Client: The target is the YdhG-like domain-containing protein from Saccharospirillum salsuginis: MGQLALDWYRQAYACGGDITEVMHDGQPTLCVEGAAFVYVDVFSAHANLGFFQGAELPDPSNLLEGKGRFMRHVKLRVGAEVDEAALRELILAAYDDVKTRLKLDADV

The starting nanobody, numbered sequentially, is: QVQLVESGGGSVQAGGSLRLSCAASGKTSRIATMGWFRQAPGKEREGVAALNWDDGSTYYADSVKGRFTVSLDNAKNTVYLQMNSLKPEDTALYYCAAGPVYLWDPREEKNYQYWGQGTQVTVSA

Predicted complex (target, then binder):
Amino acid sequence: MGQLALDWYRQAYACGGDITEVMHDGQPTLCVEGAAFVYVDVFSAHANLGFFQGAELPDPSNLLEGKGRFMRHVKLRVGAEVDEAALRELILAAYDDVKTRLKLDADV
Amino acid sequence: QVQLVESGGGSVQAGGSLRLSCAASGKTSRIATMGWFRQAPGKEREGVAALNWDDGSTYYADSVKGRFTVSLDNAKNTVYLQMNSLKPEDTALYYCAAGPVYLWDPREEKNYQYWGQGTQVTVSA
Repeated sequence: MGQLALDWYRQAYACGGDITEVMHDGQPTLCVEGAAFVYVDVFSAHANLGFFQGAELPDPSNLLEGKGRFMRHVKLRVGAEVDEAALRELILAAYDDVKTRLKLDADV
Repeated sequence: QVQLVESGGGSVQAGGSLRLSCAASGKTSRIATMGWFRQAPGKEREGVAALNWDDGSTYYADSVKGRFTVSLDNAKNTVYLQMNSLKPEDTALYYCAAGPVYLWDPREEKNYQYWGQGTQVTVSA
């Protein structure tokens, strides 16, 4: 269960050289300049790949679940199919989003 | 934009209590983190307490742990700082700050984009 989520987490970590890893509340968490964008949370029967700003990400394949103000997650289970291309696009969007938010007052 | 207005500052004797308020207005749907900072005369501004809006997780500087409590009223878009057992070294101008990202270490002020004007807290011996 944890290995499935960690494989996706590692792909998120590979999005850029400016990504750092921390343990936040016992969960592996990826950050850019102190801003968290992805985490992993492991349960007995599934794992979540979490997105701190998930509510504002483009999600045309409807992978995201959750009811937080911003936080969403993709639920991962051994033996369940996931649209891997869509999940990879979501991860890239999360990385781009956190970098954009870090520059909110900058002209684009 | 987001505007932040602090209130509740004042003078109190050591051992006393104060409650600061920070009311947010404007585009508050963009706020992910709110924090309290303080600056004593001639010193650098420092993070005191913070709260992530989404999950309610909190952070406190070691110097205030057990004495200060940060809380959120979602309906009023207002963050509070309850300060108990105040000491003269707590004397400072207290600022509310807000930012659009989830901060792993919310003491770092660089990612707080919106700031209030500050409210003075004075603790006499």

Consultant: All structures and binding changes here are computed predictions, not observations.

Client: How does replacing the binder's glutamine 113 with lysine, in CDR3, alter recognition?

Consultant: Predicted recognition improves. Gln113 rests against the target's Asp105, whereas lysine hydrogen-bonds to the target's Leu102 backbone and lies along its Leu104. A longer reach may explain the gain, although binder Ile31 loses a backbone hydrogen bond to target Arg69. This becomes the baseline.

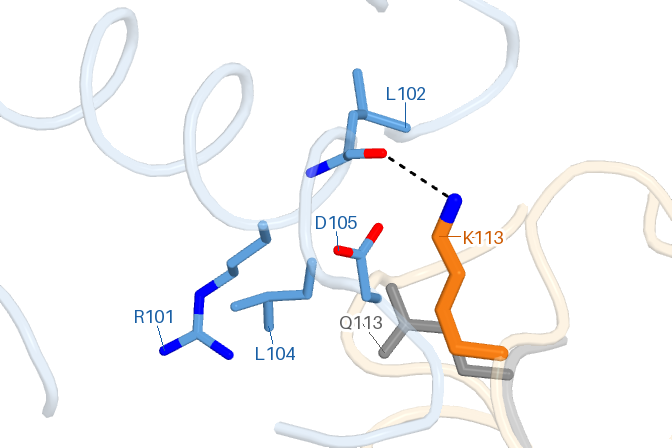
Glutamine 113 to lysine near target Leu102, Leu104 and Asp105, with the old side chain gray, the new orange and target residues blue. Each close-up shows one of several predicted models, with close polar atoms joined by dashes; only those that persist from model to model count as bonds in the text.

Client: Imagine proline 100 to glutamate, lysine 110 to tyrosine and lysine 113 to tyrosine together. How would affinity compare?

Consultant: It is predicted to be lower, with no reliable placement of the binder. In the baseline, Pro100 meets target Arg101 and Leu104, and Lys110 forms a salt bridge with target Glu33. Tyrosine cannot supply that charge, but the three replacements cannot be judged separately.

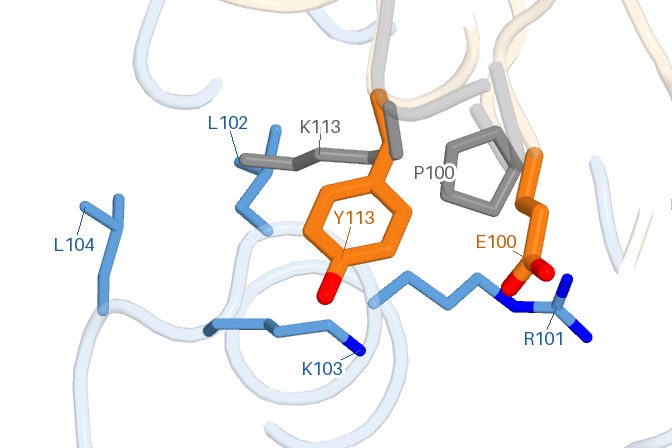
Lysine 113 to tyrosine and proline 100 to glutamate near target Arg101, Leu102 and Leu104.

Client: Alanine 32 to glutamine, in CDR1: stronger or weaker?

Consultant: Neither; predicted binding is about equal. Glutamine keeps alanine's contact with target Phe70 and adds hydrogen bonds to the target's Gln53 and Phe52 backbone. These may only repay the cost of taking an amide out of water. Alanine stays.

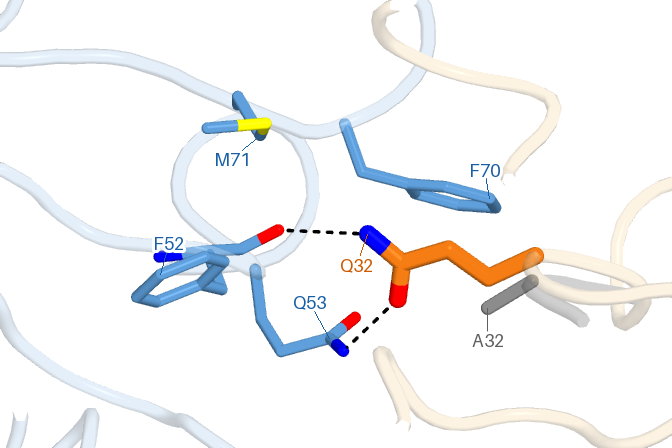
Alanine 32 to glutamine near target Phe52, Gln53 and Phe70.

Client: What does tyrosine 102 to phenylalanine, in CDR3, do to recognition?

Consultant: It worsens in the prediction, and the binding arrangement becomes uncertain. Tyr102 sits against target His24 and Phe52, hydrogen-bonds to His24 and pairs backbones with target Ala36. Losing the hydroxyl may matter in this baseline, though no dependable structure confirms it.

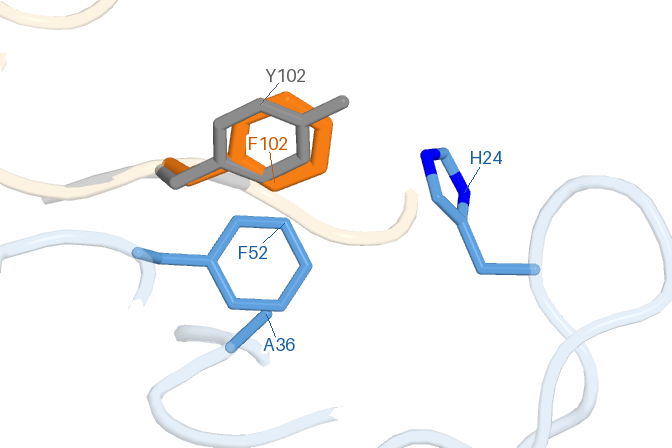
Tyrosine 102 to phenylalanine near target His24, Ala36 and Phe52.

Client: Suppose the only difference is aspartate 55 to glutamate, in CDR2?

Consultant: Predicted affinity is comparable. Both side chains put a negative charge near the target's Asp25, so any repulsion presumably persists. The baseline stands.

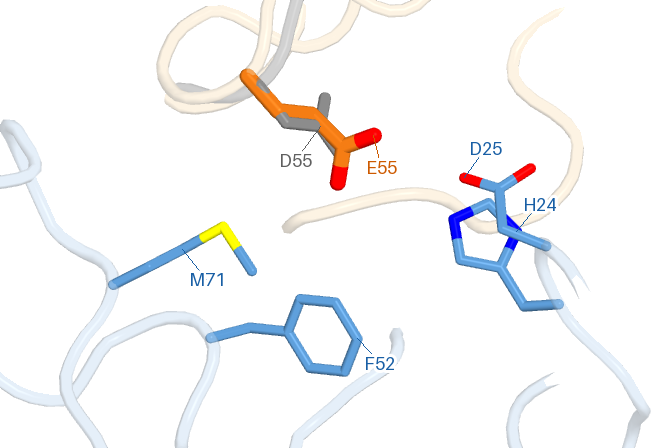
Aspartate 55 to glutamate near target His24 and Asp25.

Client: Is binding stronger or weaker with serine 29 to phenylalanine, aspartate 54 to asparagine and proline 100 to alanine?

Consultant: Much weaker, as predicted, with no trustworthy complex. Ser29 only grazes the target, but Asp54 nestles into the target's loop from Gly68 to Met71, hydrogen-bonding to its backbone. A carboxylate suits backbone NH groups, so neutralising it could be costly, though the added bulk at 29 or the lost proline could also contribute.

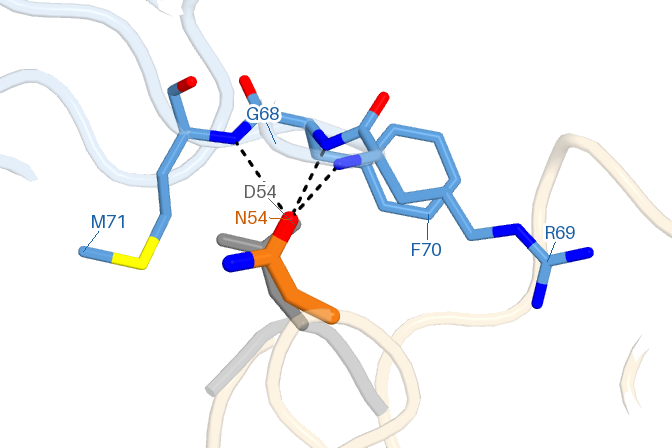
Aspartate 54 to asparagine beside target Gly68, Arg69, Phe70 and Met71.

Client: How does tryptophan 104 to isoleucine, in CDR3, affect recognition?

Consultant: Modelled recognition improves. Both residues touch target Val22 and Cys31 and pair backbones with its Gly34. Isoleucine gives up packing on Gly34 but reaches the target's His24 and Ala36, suggesting that a compact hydrophobic group fits these strands better. It joins the baseline.

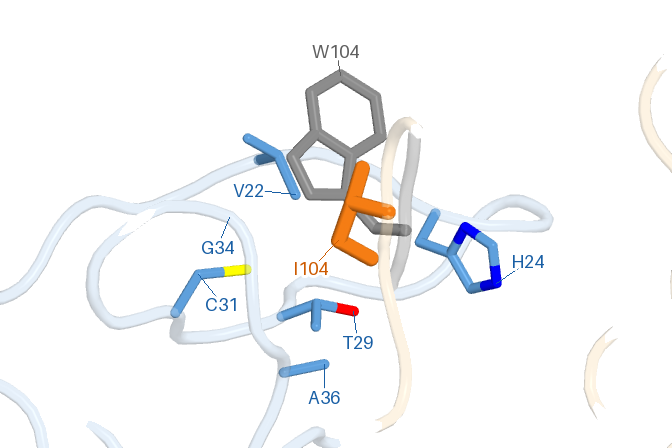
Tryptophan 104 to isoleucine among target Val22, His24, Cys31, Gly34 and Ala36.

Client: How would affinity compare with isoleucine 31 to glutamine, in CDR1?

Consultant: It is expected to be far lower, and the binder has no clear docking position. Ile31 merely brushes target Arg69 and Phe70, so contacts don't explain this. Perhaps a hydrophobic residue here supports the loop's shape.

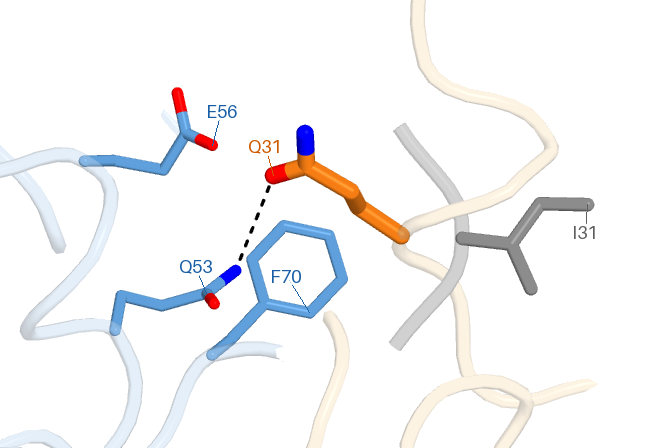
Isoleucine 31 to glutamine near target Gln53, Glu56 and Phe70.

Client: Serine 29 to alanine: stronger or weaker?

Consultant: About equal in the prediction. Either residue just skims target Arg69 and Phe70, so the hydroxyl seems dispensable. Elsewhere, binder Asp54 gains packing on target Phe70 while binder Lys110 loses packing on target Glu33. Serine stays.

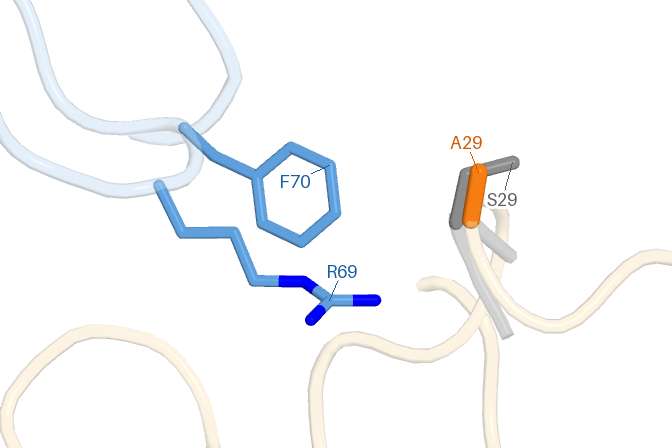
Serine 29 to alanine near target Arg69 and Phe70.

Client: What happens to recognition with threonine 28 to serine, serine 29 to glycine and tyrosine 102 to glutamate?

Consultant: Predicted recognition worsens sharply, and no convincing arrangement emerges. Glutamate puts a charge where a ring lay against target His24, Phe52 and Met71. That is a plausible cause, but the other replacements could loosen CDR1, where Thr28's backbone bonds to target Arg69.

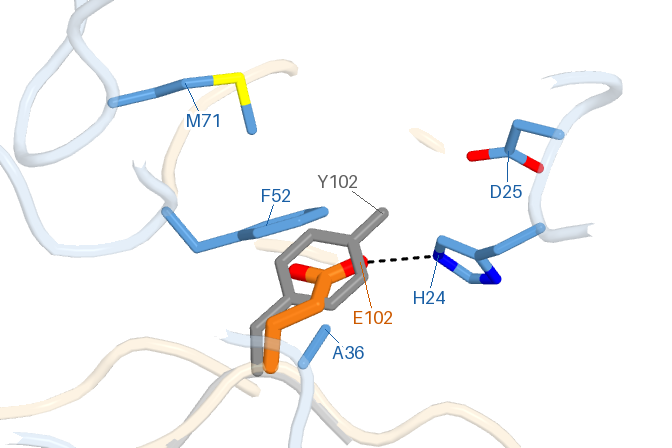
Tyrosine 102 to glutamate near target His24, Asp25, Phe52 and Met71.

Client: Imagine alanine 32 to valine alone. How does affinity compare?

Consultant: Predicted affinity is higher. Valine still leans on target Phe70, probably covering the ring better with its extra nonpolar surface. Binder Asp54 also gains contact with Phe70, and binder Asn74 hydrogen-bonds to target Arg69. Valine is carried forward.

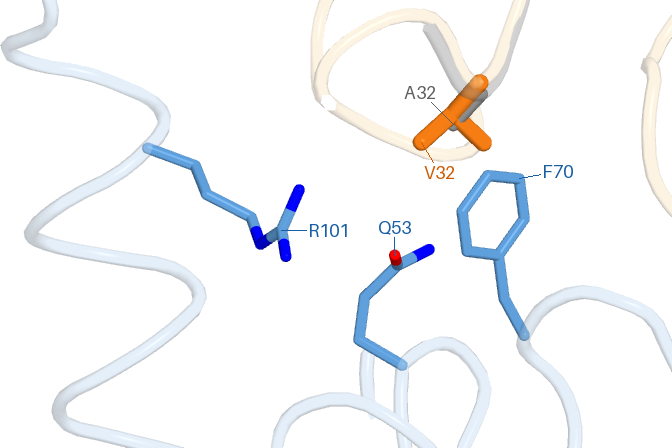
Alanine 32 to valine near target Gln53, Phe70 and Arg101.

Client: Stronger or weaker with isoleucine 31 to methionine, aspartate 55 to glutamate and tyrosine 114 to histidine?

Consultant: Stronger, by prediction. Met31 remains marginal to the interface, and Glu55 makes no lasting contact. In CDR3, His114 settles against target Asp107, whereas tyrosine only grazed target Leu104 and Asp105. Binder Thr28 and framework Asn77 gain contacts with target Arg69, and binder Ser29 with target Arg101, while binder Asn111 loses contacts. No replacement can take sole credit, and all three enter the baseline.

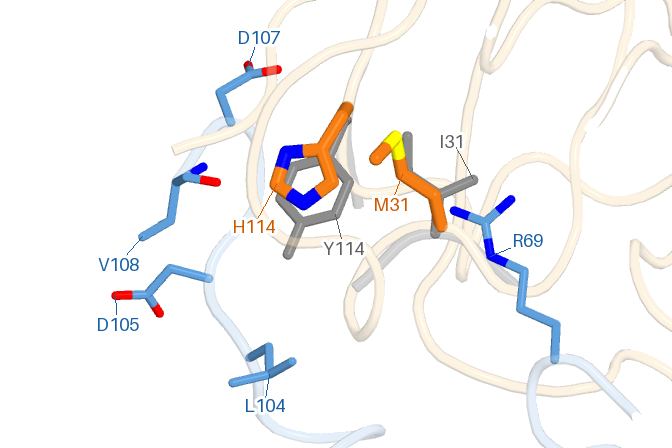
Tyrosine 114 to histidine and isoleucine 31 to methionine, with target Arg69, Asp105 and Asp107.

Client: Does isoleucine 104 to leucine alter recognition?

Consultant: Predicted recognition is essentially unchanged. Leucine trades target Val22 for Gly34, keeping the other packing and the backbone pairing. Either branching pattern appears to fit, and isoleucine stays.

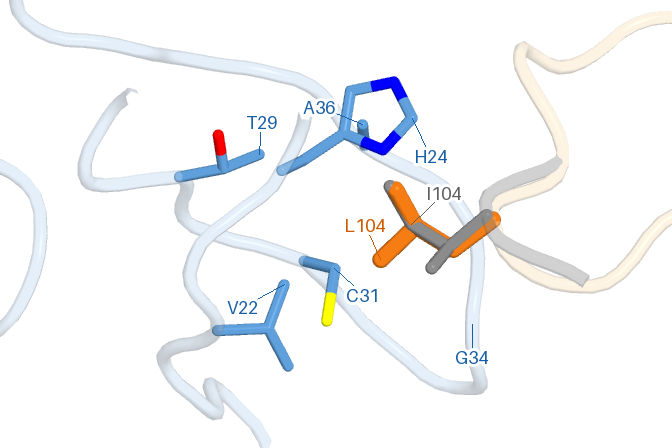
Isoleucine 104 to leucine among target Val22, His24, Cys31 and Gly34.

Client: How would affinity compare with methionine 31 to isoleucine, valine 32 to alanine and isoleucine 104 to tryptophan?

Consultant: Computed affinity is far lower. Ile31 remains peripheral, Ala32 hardly reaches target Gln53 and Phe70, which valine pressed against, and Trp104 loses target His24 and Ala36. This agrees with the earlier single replacements at 32 and 104, though each one's share is unknown.

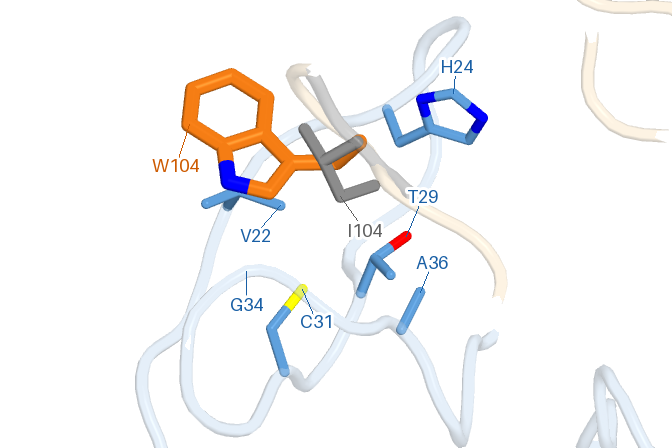
Isoleucine 104 to tryptophan among target Val22, His24, Cys31 and Ala36.

Client: Valine 32 to tryptophan, tryptophan 53 to isoleucine and valine 101 to tyrosine: stronger or weaker?

Consultant: Much weaker in the prediction, with the binder's position unresolved. Large rings may crowd Val32's place by target Phe70 and Val101's place among target Ala35, Arg101 and Leu102. Binder Trp53 also gives up its ring, which lay against target Arg69. Any of these could contribute.

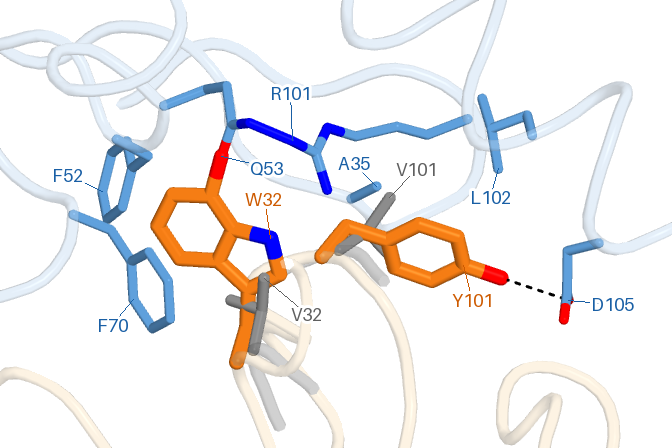
Valine 101 to tyrosine and valine 32 to tryptophan near target Ala35, Phe70 and Arg101.

Client: How is recognition altered by aspartate 54 to asparagine, proline 100 to asparagine and tyrosine 102 to isoleucine?

Consultant: It is predicted to worsen greatly. Asn54 keeps the hydrogen bond to the target's Phe70 backbone but loses those to Arg69 and Met71. Asn100 adds a bond to target Arg101 but leaves target Leu104, and Ile102 loses target His24. Several anchors erode together, so no single cause is established.

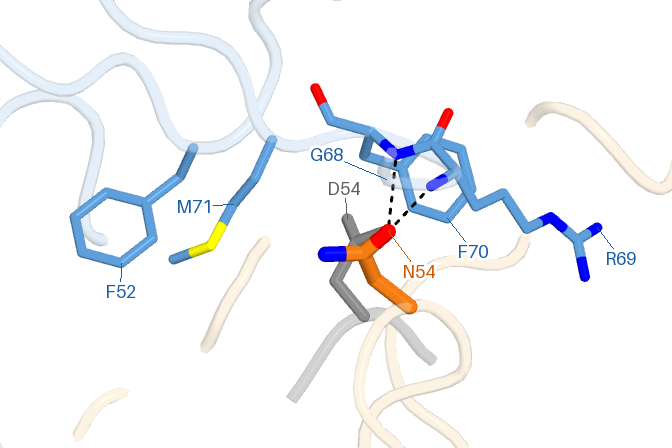
Aspartate 54 to asparagine beside target Arg69, Phe70 and Met71.

Client: Imagine tyrosine 102 to phenylalanine on the present baseline. How does affinity compare?

Consultant: Predicted affinity is roughly unchanged. The ring keeps its packing and backbone pairing. Its hydrogen bond to target His24 disappears, but binder Glu55 now makes one. That may compensate, explaining why this replacement fared worse when 55 was the shorter aspartate, although other positions also differ. Tyrosine stays.

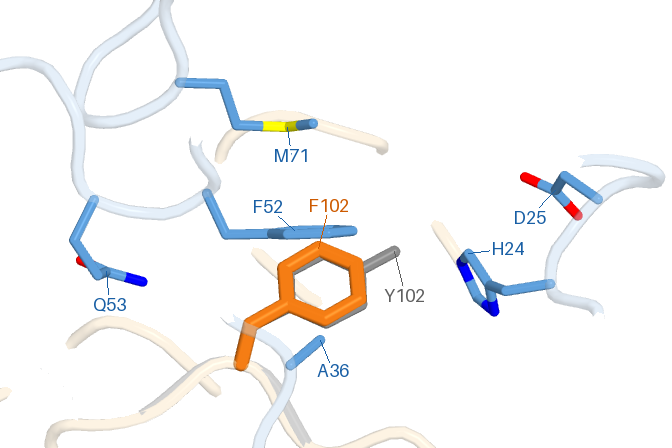
Tyrosine 102 to phenylalanine near target His24, Ala36 and Phe52.

Client: Isoleucine 104 to asparagine: stronger or weaker?

Consultant: Predicted binding is weaker. Asparagine keeps target Val22 and the backbone pairing with Gly34, but loses the target's His24, Cys31 and Ala36. A polar amide seems a poor filler for this largely nonpolar patch.

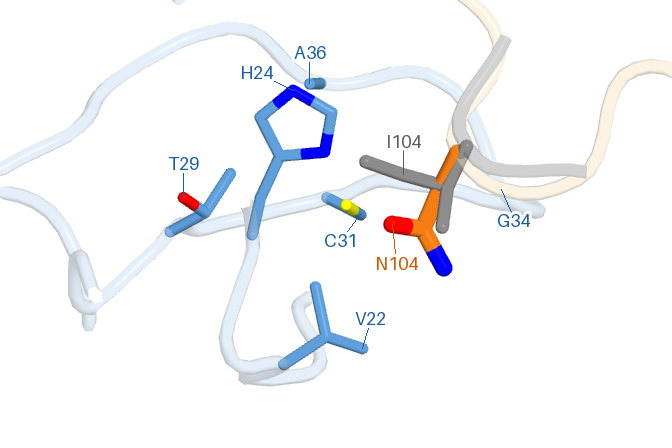
Isoleucine 104 to asparagine among target Val22, His24, Cys31 and Ala36.

Client: What does histidine 114 to lysine do to recognition?

Consultant: Modelled recognition stays about the same. Lysine keeps the contact with target Asp107 and adds a salt bridge, which may be worth little if exposed to water. Histidine stays.

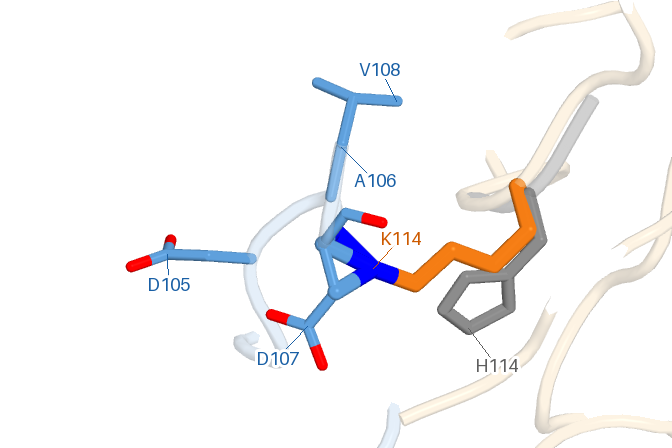
Histidine 114 to lysine near target Asp105 and Asp107.

Client: Which design is best overall?

Consultant: The current baseline, with Met31, Val32, Glu55, Ile104, Lys113 and His114. It is predicted to bind far better than the start, through a confidently modelled interface: QVQLVESGGGSVQAGGSLRLSCAASGKTSRMVTMGWFRQAPGKEREGVAALNWDEGSTYYADSVKGRFTVSLDNAKNTVYLQMNSLKPEDTALYYCAAGPVYLIDPREEKNYKHWGQGTQVTVSA

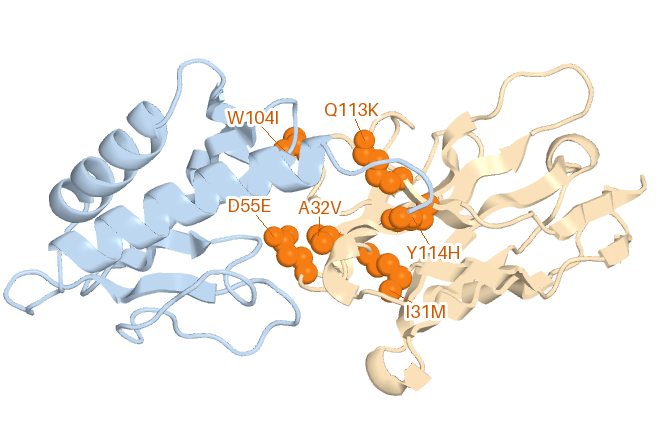
The final complex, with the target pale blue, the binder pale orange and side chains that differ from the start as orange spheres.

Client: What does this target want from a binder?

Consultant: The predictions favor a CDR3 that pairs backbones with target Gly34 and Ala36, with isoleucine or leucine at binder position 104 and an aromatic ring at 102. Tyrosine is the safer ring, since phenylalanine holds up only in the later baseline.

Along the target's Gly68 to Met71 loop, they favor valine at binder position 32, with Asp54 and Trp53 retained. Binder Pro100 and Val101 cover target Arg101, and binder Lys110 pairs with target Glu33, though these three, like Asp54 and Trp53, are only replaced in combinations. Near the target's tail, lysine is favored at binder position 113, and histidine or lysine serves at 114.

They disfavor tryptophan or asparagine at binder position 104, glutamine at 31, and combinations that disturb several anchors. Extra hydrogen bonds or salt bridges alone bring no reliable gain, while the clearest lesson from single replacements is to fit modest hydrophobic side chains to the target's nonpolar patches.